# Replacements in a nanobody against a RelE/StbE toxin

The target was a bacterial mRNA interferase toxin of the RelE/StbE family, from a type II toxin-antitoxin system.

Target sequence: MYTLSWSNGFRRGFKKATRKDPVLQEKIFSALEKLSREPFDPSLKAHKLHGKLIGLWACQVEYDCRIVFTFDKDPDSGKDLIVLVDIGKHDEVY

Starting nanobody, numbered sequentially: EVQLVESGGGLVQAGGSLRLFCAASGFTGIILLMAWLRQAPGKRREWVAYINMFEVEYYADSVRDRFTISRDNAKNTVSLQMNSLKPEDTAIYFCAARLLSGPGSLRDINALDHWGQGTQVTVSS

All structures and binding outcomes here were predicted computationally, not measured.

## N52→L and E55→L

In the binder's CDR2 loop, N52 rested against target F29, while E55 had no regular partner. The predicted affinity after these replacements trailed far behind that of the starting sequence. No reliable binding pose emerged, leaving the cause unclear.

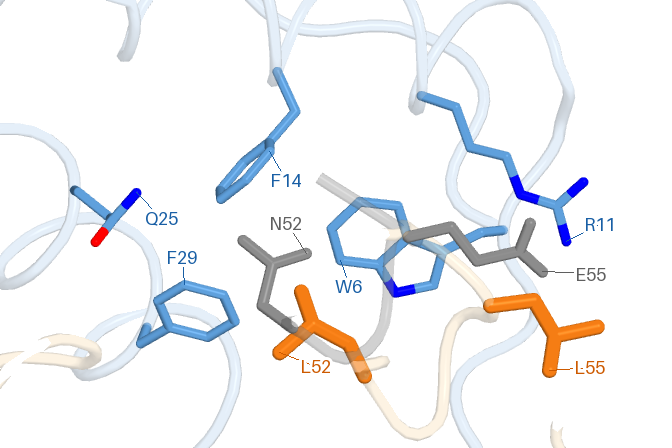
N52→L and E55→L (old side chains gray, new orange) with target W6, R11, F14, Q25 and F29 (blue). Only one of the repeated predictions is pictured each time, with dashes for its possible hydrogen bonds; the text counts only contacts that most of the models share.

## N52→H and E55→D

This candidate put histidine beside target F29 and shortened binder E55. It likely ranked far below the parent sequence, the best design so far. Its placement was also uncertain; perhaps position 52 had little room for a ring.

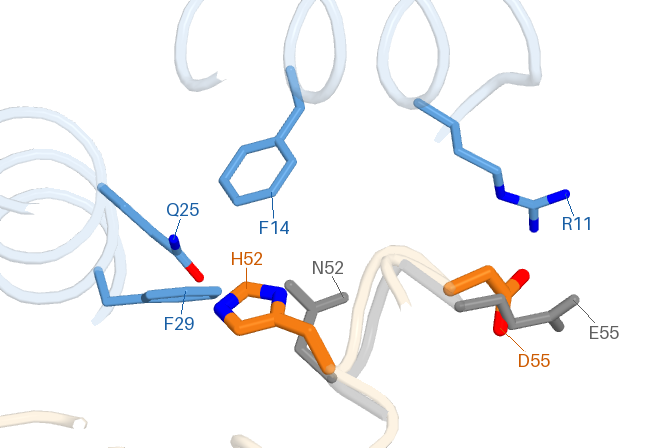
N52→H and E55→D overlaid on the parent pose, with target R11, F14, Q25 and F29.

## F54→Y and Y58→H

Binder F54 sat among target W6, F10, F14, F29, L32 and L84, and Y58 hydrogen-bonded to target Q25. When both were replaced, predicted binding declined sharply. No convincing complex formed. Burying a hydroxyl in that oily pocket may have been costly, though its effect was not isolated.

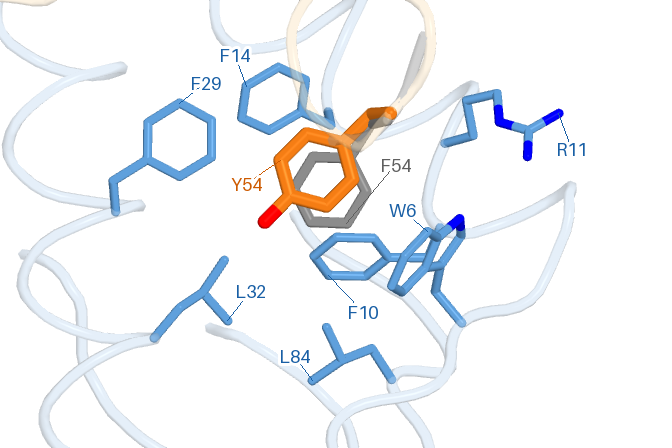
F54→Y overlaid on the parent pose, amid target W6, F10, F14, F29, L32 and L84.

## L32→P and S105→P

Binder L32, in CDR1, leaned on target F29, and S105, in CDR3, hydrogen-bonded to target E26. The modelled interface afterwards was plausibly far less stable, with no dependable pose. Proline restricts the backbone and could have distorted either loop.

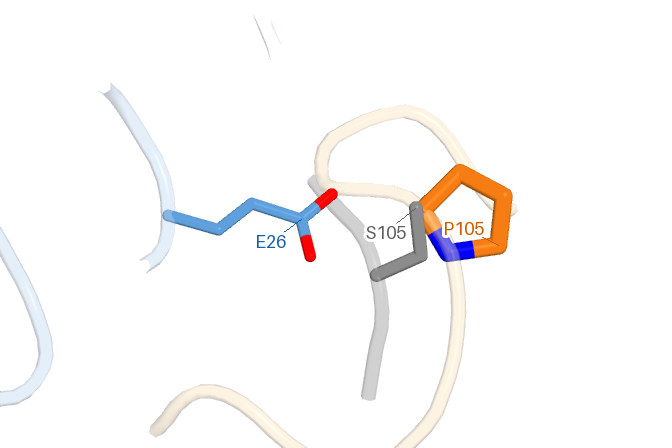
S105→P overlaid on the parent pose, with target E26.

## N52→D and S101→T

Binder N52 lay against target F29, and S101 grazed target E33. The predicted affinity conferred by these replacements far exceeded that of the parent sequence, and both were carried forward.

D52 kept the packing and added a hydrogen bond to target Q25, while T101 still only grazed its neighbour. Aspartate is about asparagine's size and a strong hydrogen-bond acceptor, which may suit the glutamine's amide, but neither replacement was tested alone.

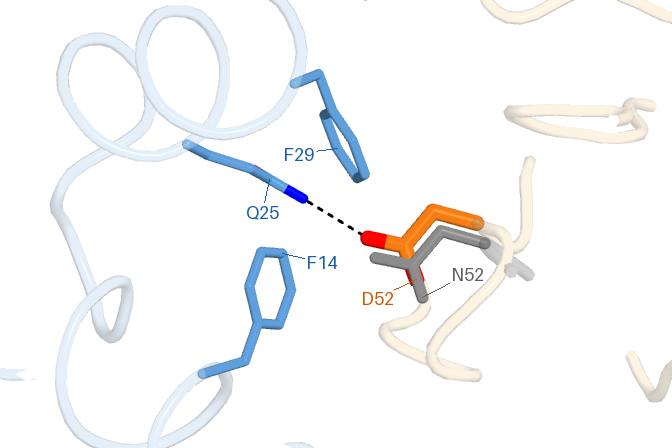
N52→D with target F14, Q25 and F29.

## P103→S and S105→A

Binder P103 and S105 now only brushed target S30 and E26, respectively. With both replaced, the binder likely ranked alongside the parent sequence, which was retained. S103 had no lasting contact and A105 still brushed target E26, suggesting that these side chains contributed little.

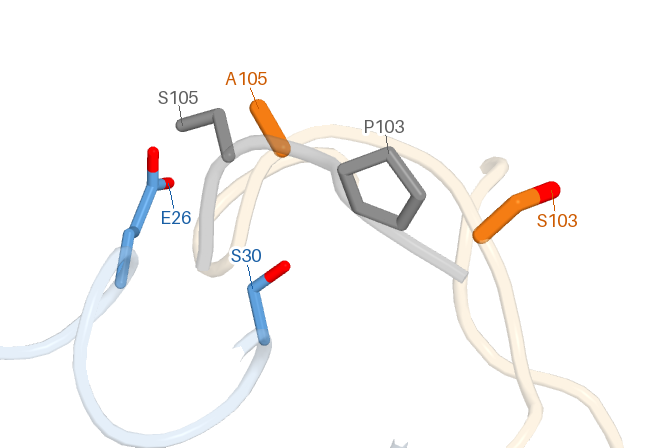
P103→S and S105→A with target E26 and S30.

## V56→D and L100→F

Binder V56 covered target F14 and K15, while L100 met target F29, L32 and E33. When these replacements were introduced, computed binding fell steeply. The binder could not be placed reliably, possibly because aspartate brought a charge against the target's F14 ring.

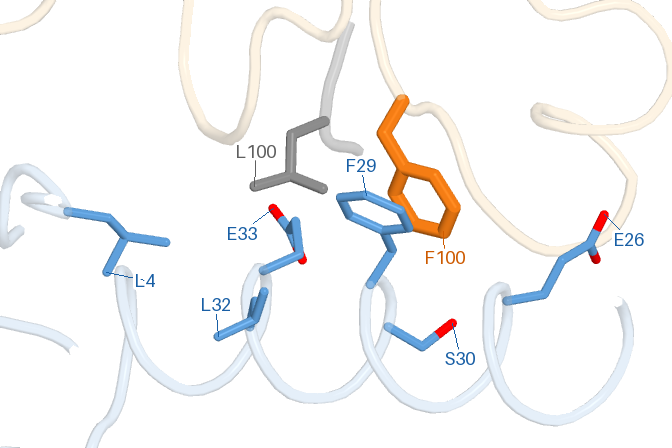
L100→F with target L4, E26, F29, S30, L32 and E33.

## D52→G and G104→Y

Binder D52 engaged target Q25 and F29, and G104 skimmed target E26. The modelled interface after this pair was plausibly much less stable, and its geometry was unresolved. Glycine removed a hydrogen-bonding side chain, while tyrosine may have strained CDR3.

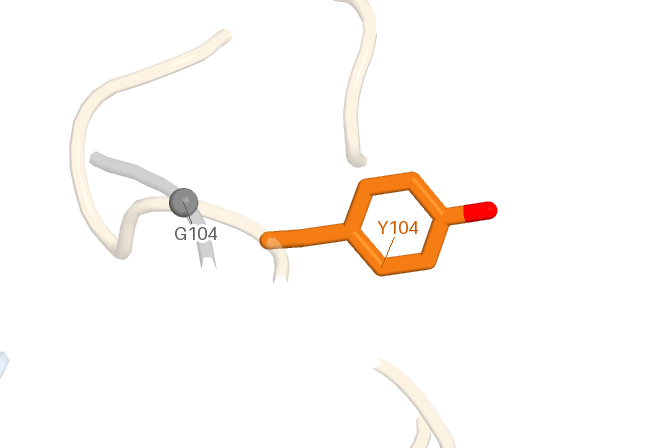
G104→Y overlaid on the parent pose, with no target residue close enough to draw.

## L100→F and L106→I

Binder L100 touched target F29, L32 and E33. L106 lay along target Q25, E26 and F29, with a backbone hydrogen bond to E26. The candidate's predicted affinity roughly equalled that of the parent sequence, which stayed in place.

F100 made no steady contact, but I106 kept the packing and reached target P22, bonding backbone to backbone. Elsewhere, binder Y50, D52 and F54 gained contacts with target Q25, F14 and R11, respectively, while I30 left target L4. Gains may have offset losses. Phenylalanine's tolerance here also cast suspicion on V56→D in the earlier pair.

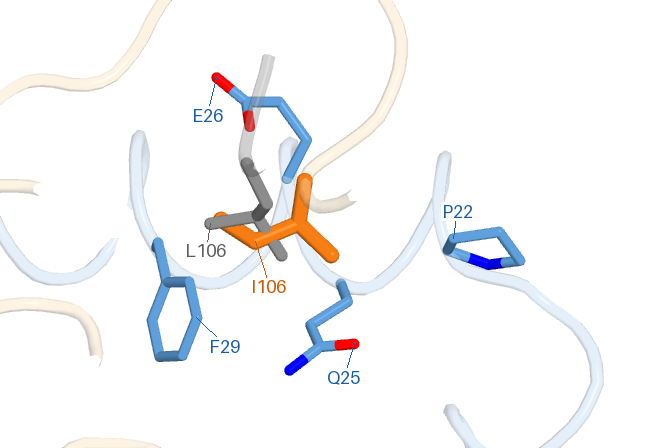
L106→I with target P22, Q25, E26 and F29.

## D52→I and G104→K

Binder D52 bonded to target Q25 beside F29, and G104 lightly touched target E26. With these replacements, the binder likely ranked far below the parent sequence. No trustworthy pose appeared. Isoleucine's side chain cannot hydrogen-bond, though losing the flexible glycine could also have mattered.

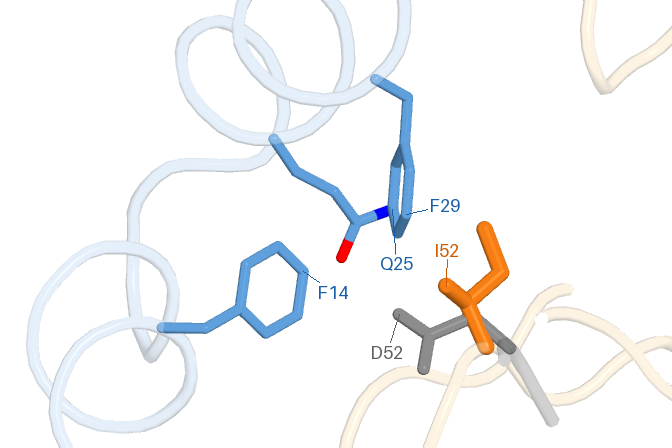
D52→I with target F14, Q25 and F29.

## I30→E and Y50→D

Binder I30, in CDR1, rested on target L4, and Y50 just reached target Q25. When both became acidic, predicted binding improved, and this candidate became the parent sequence.

E30 only skimmed the target strand at T3 and L4, and D50 had no consistent partner, but binder D52 gained packing against target F14. CDR2 may have settled more closely; the new residues' own contacts did not explain the gain.

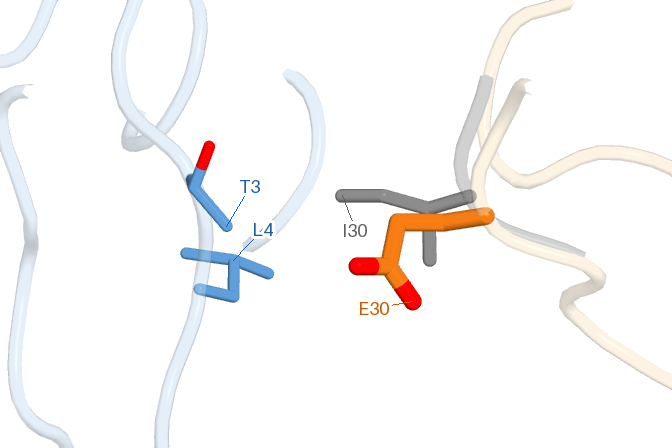
I30→E with target T3 and L4.

## M53→F and L100→Y

Binder M53 nestled against target W6 and F29, and L100 against target L32 and E33. With aromatic rings at both positions, the modelled interface was plausibly far less stable. No clear pose was found, perhaps because rigid rings fitted poorly where slimmer chains had sat.

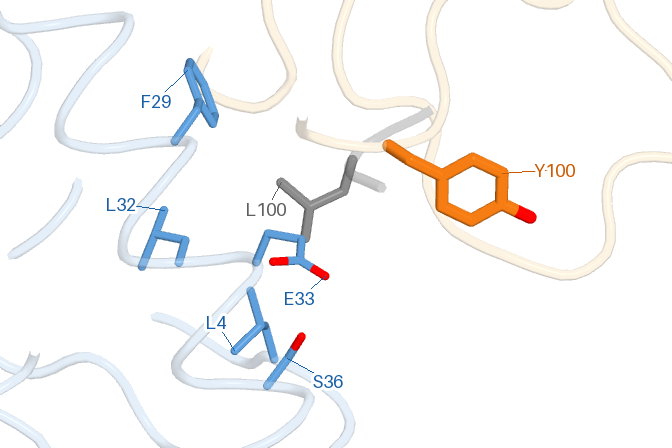
L100→Y overlaid on the parent pose, with target L4, F29, L32, E33 and S36.

## L100→D and L106→K

These binder leucines lined a target helix, L100 at L32 and E33, and L106 at Q25 and E26. The expected affinity with charged replacements fell far short of the parent sequence's. Placement was unreliable. Both hydrophobic side chains were gone, and D100 may have repelled target E33.

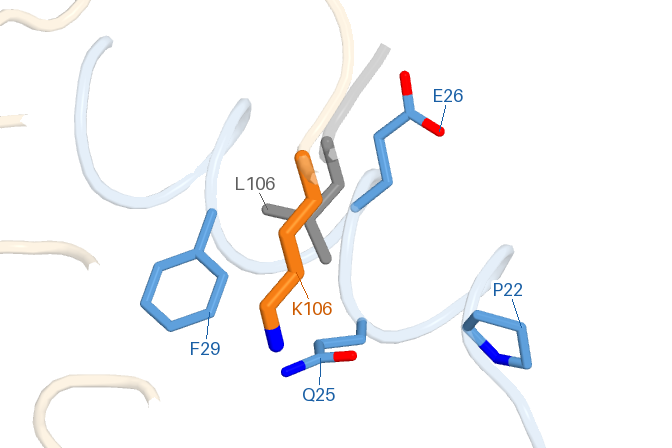
L106→K overlaid on the parent pose, with target P22, Q25, E26 and F29.

## E55→D and L106→K

By now binder E55 formed a salt bridge with target R11, while L106 pressed on target Q25 and E26. With both replaced, the binder likely ranked below the parent sequence.

D55 lost the bridge. K106 kept the backbone bond to target E26 but packed against P22 instead, and binder D52 left target F14. A new salt bridge from binder R98 to target E26 apparently could not compensate.

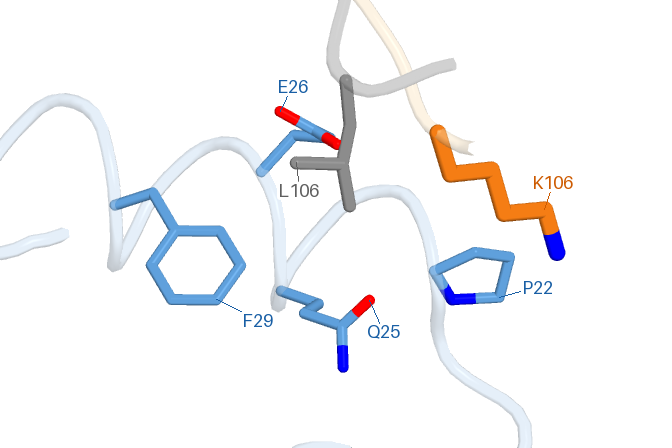
L106→K with target P22, Q25, E26 and F29.

## F54→V and L100→N

Binder F54 filled the target's aromatic pocket, and L100 adjoined target L32 and E33. When these replacements entered the parent sequence, predicted binding dropped heavily.

The pose shifted. V54 touched target W6, R11, F14 and K15, N100 had no stable partner, and binder D52 and M53 lost target F29. New contacts included a salt bridge from binder E30 to target R11, but valine was probably too short to anchor the pocket.

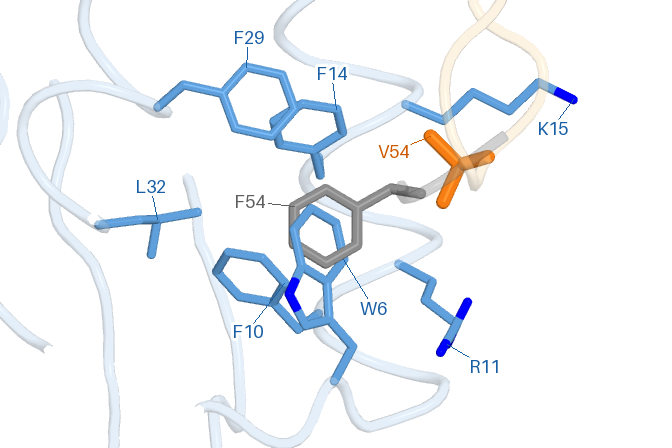
F54→V with target W6, F10, R11, F14, K15, F29 and L32.

## D52→N and E55→D

Binder D52 contacted target F14, Q25 and F29, and E55 paired with target R11. The modelled interface afterwards was plausibly as stable as before, and the parent sequence was kept.

N52 lost target F14 but retained the Q25 bond and F29 packing. D55 held the salt bridge, and binder R98 gained one with target E26. Size and hydrogen bonding thus seemed more important than charge at 52, and E55→D looked the less likely culprit in its earlier pairings.

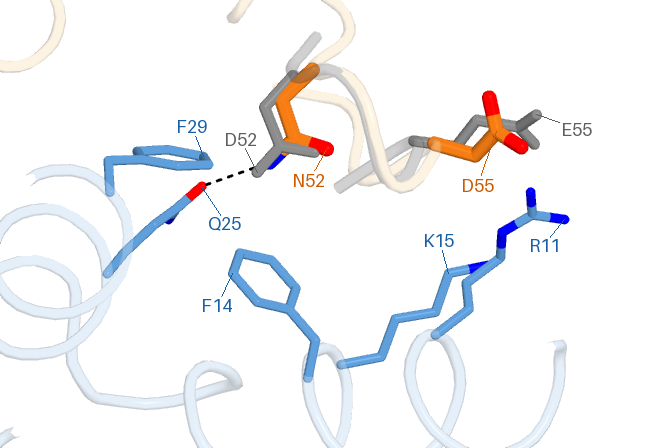
D52→N and E55→D with target R11, F14, K15, Q25 and F29.

## S105→R and L106→K

Binder S105 grazed target E26, and L106 lay against target Q25 and E26. The predicted affinity conferred by the two basic residues trailed the parent sequence's by a wide margin.

R105 reached target E33, and K106 bonded to target Q25 while touching F29. Binder D52 lost target F14 and Q25, suggesting that the new CDR3 contacts came at CDR2's expense.

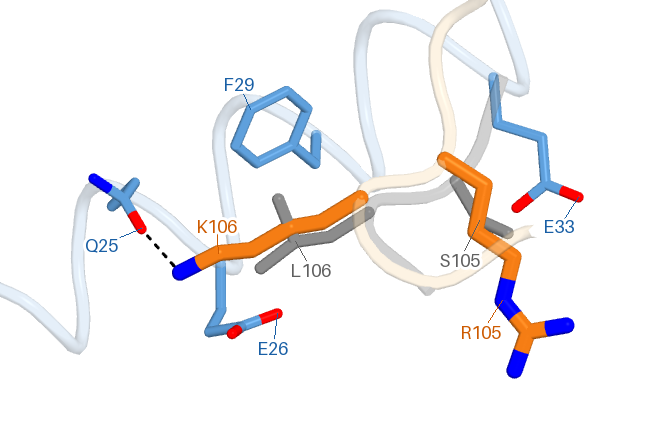
S105→R and L106→K with target Q25, E26, F29 and E33, the parent overlaid on the new pose.

## The resulting design

The best design combined I30→E, Y50→D, N52→D and S101→T. It was predicted to bind far better than the start, with moderate confidence in its interface.

Final sequence: EVQLVESGGGLVQAGGSLRLFCAASGFTGEILLMAWLRQAPGKRREWVADIDMFEVEYYADSVRDRFTISRDNAKNTVSLQMNSLKPEDTAIYFCAARLLTGPGSLRDINALDHWGQGTQVTVSS

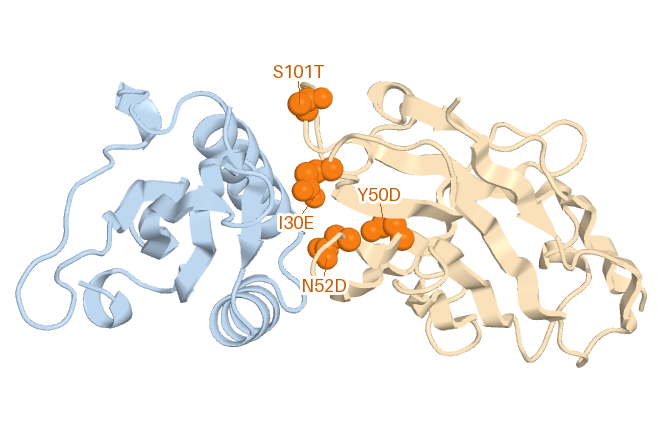
The final complex, with the target pale blue, the binder pale orange and replaced side chains as orange spheres.

## What this target wants

The predictions favored a hydrophobic core in the binder's CDR2: F54 in the target pocket of W6, F10, F14, F29 and L32, flanked by M53 and V56. Position 52 suited a compact polar residue, aspartate or asparagine, bonding to target Q25, and either acidic residue at 55 could pair with target R11.

Along the target helix from Q25 to E33, the models favored binder L32, L100 and an aliphatic residue at 106, with binder R107 adding a hydrogen bond to target Q25. Positions 103 and 105 tolerated small side chains.

Because replacements came in pairs, the warnings are tentative. The predictions disfavored candidates with tyrosine or valine at binder position 54, phenylalanine at 53, aspartate at 56, or glycine or bulkier residues at 52. The same went for polar residues at 100, large ones at 104, prolines at 32 and 105, and lysine at 106, despite the target's acidic E26 nearby.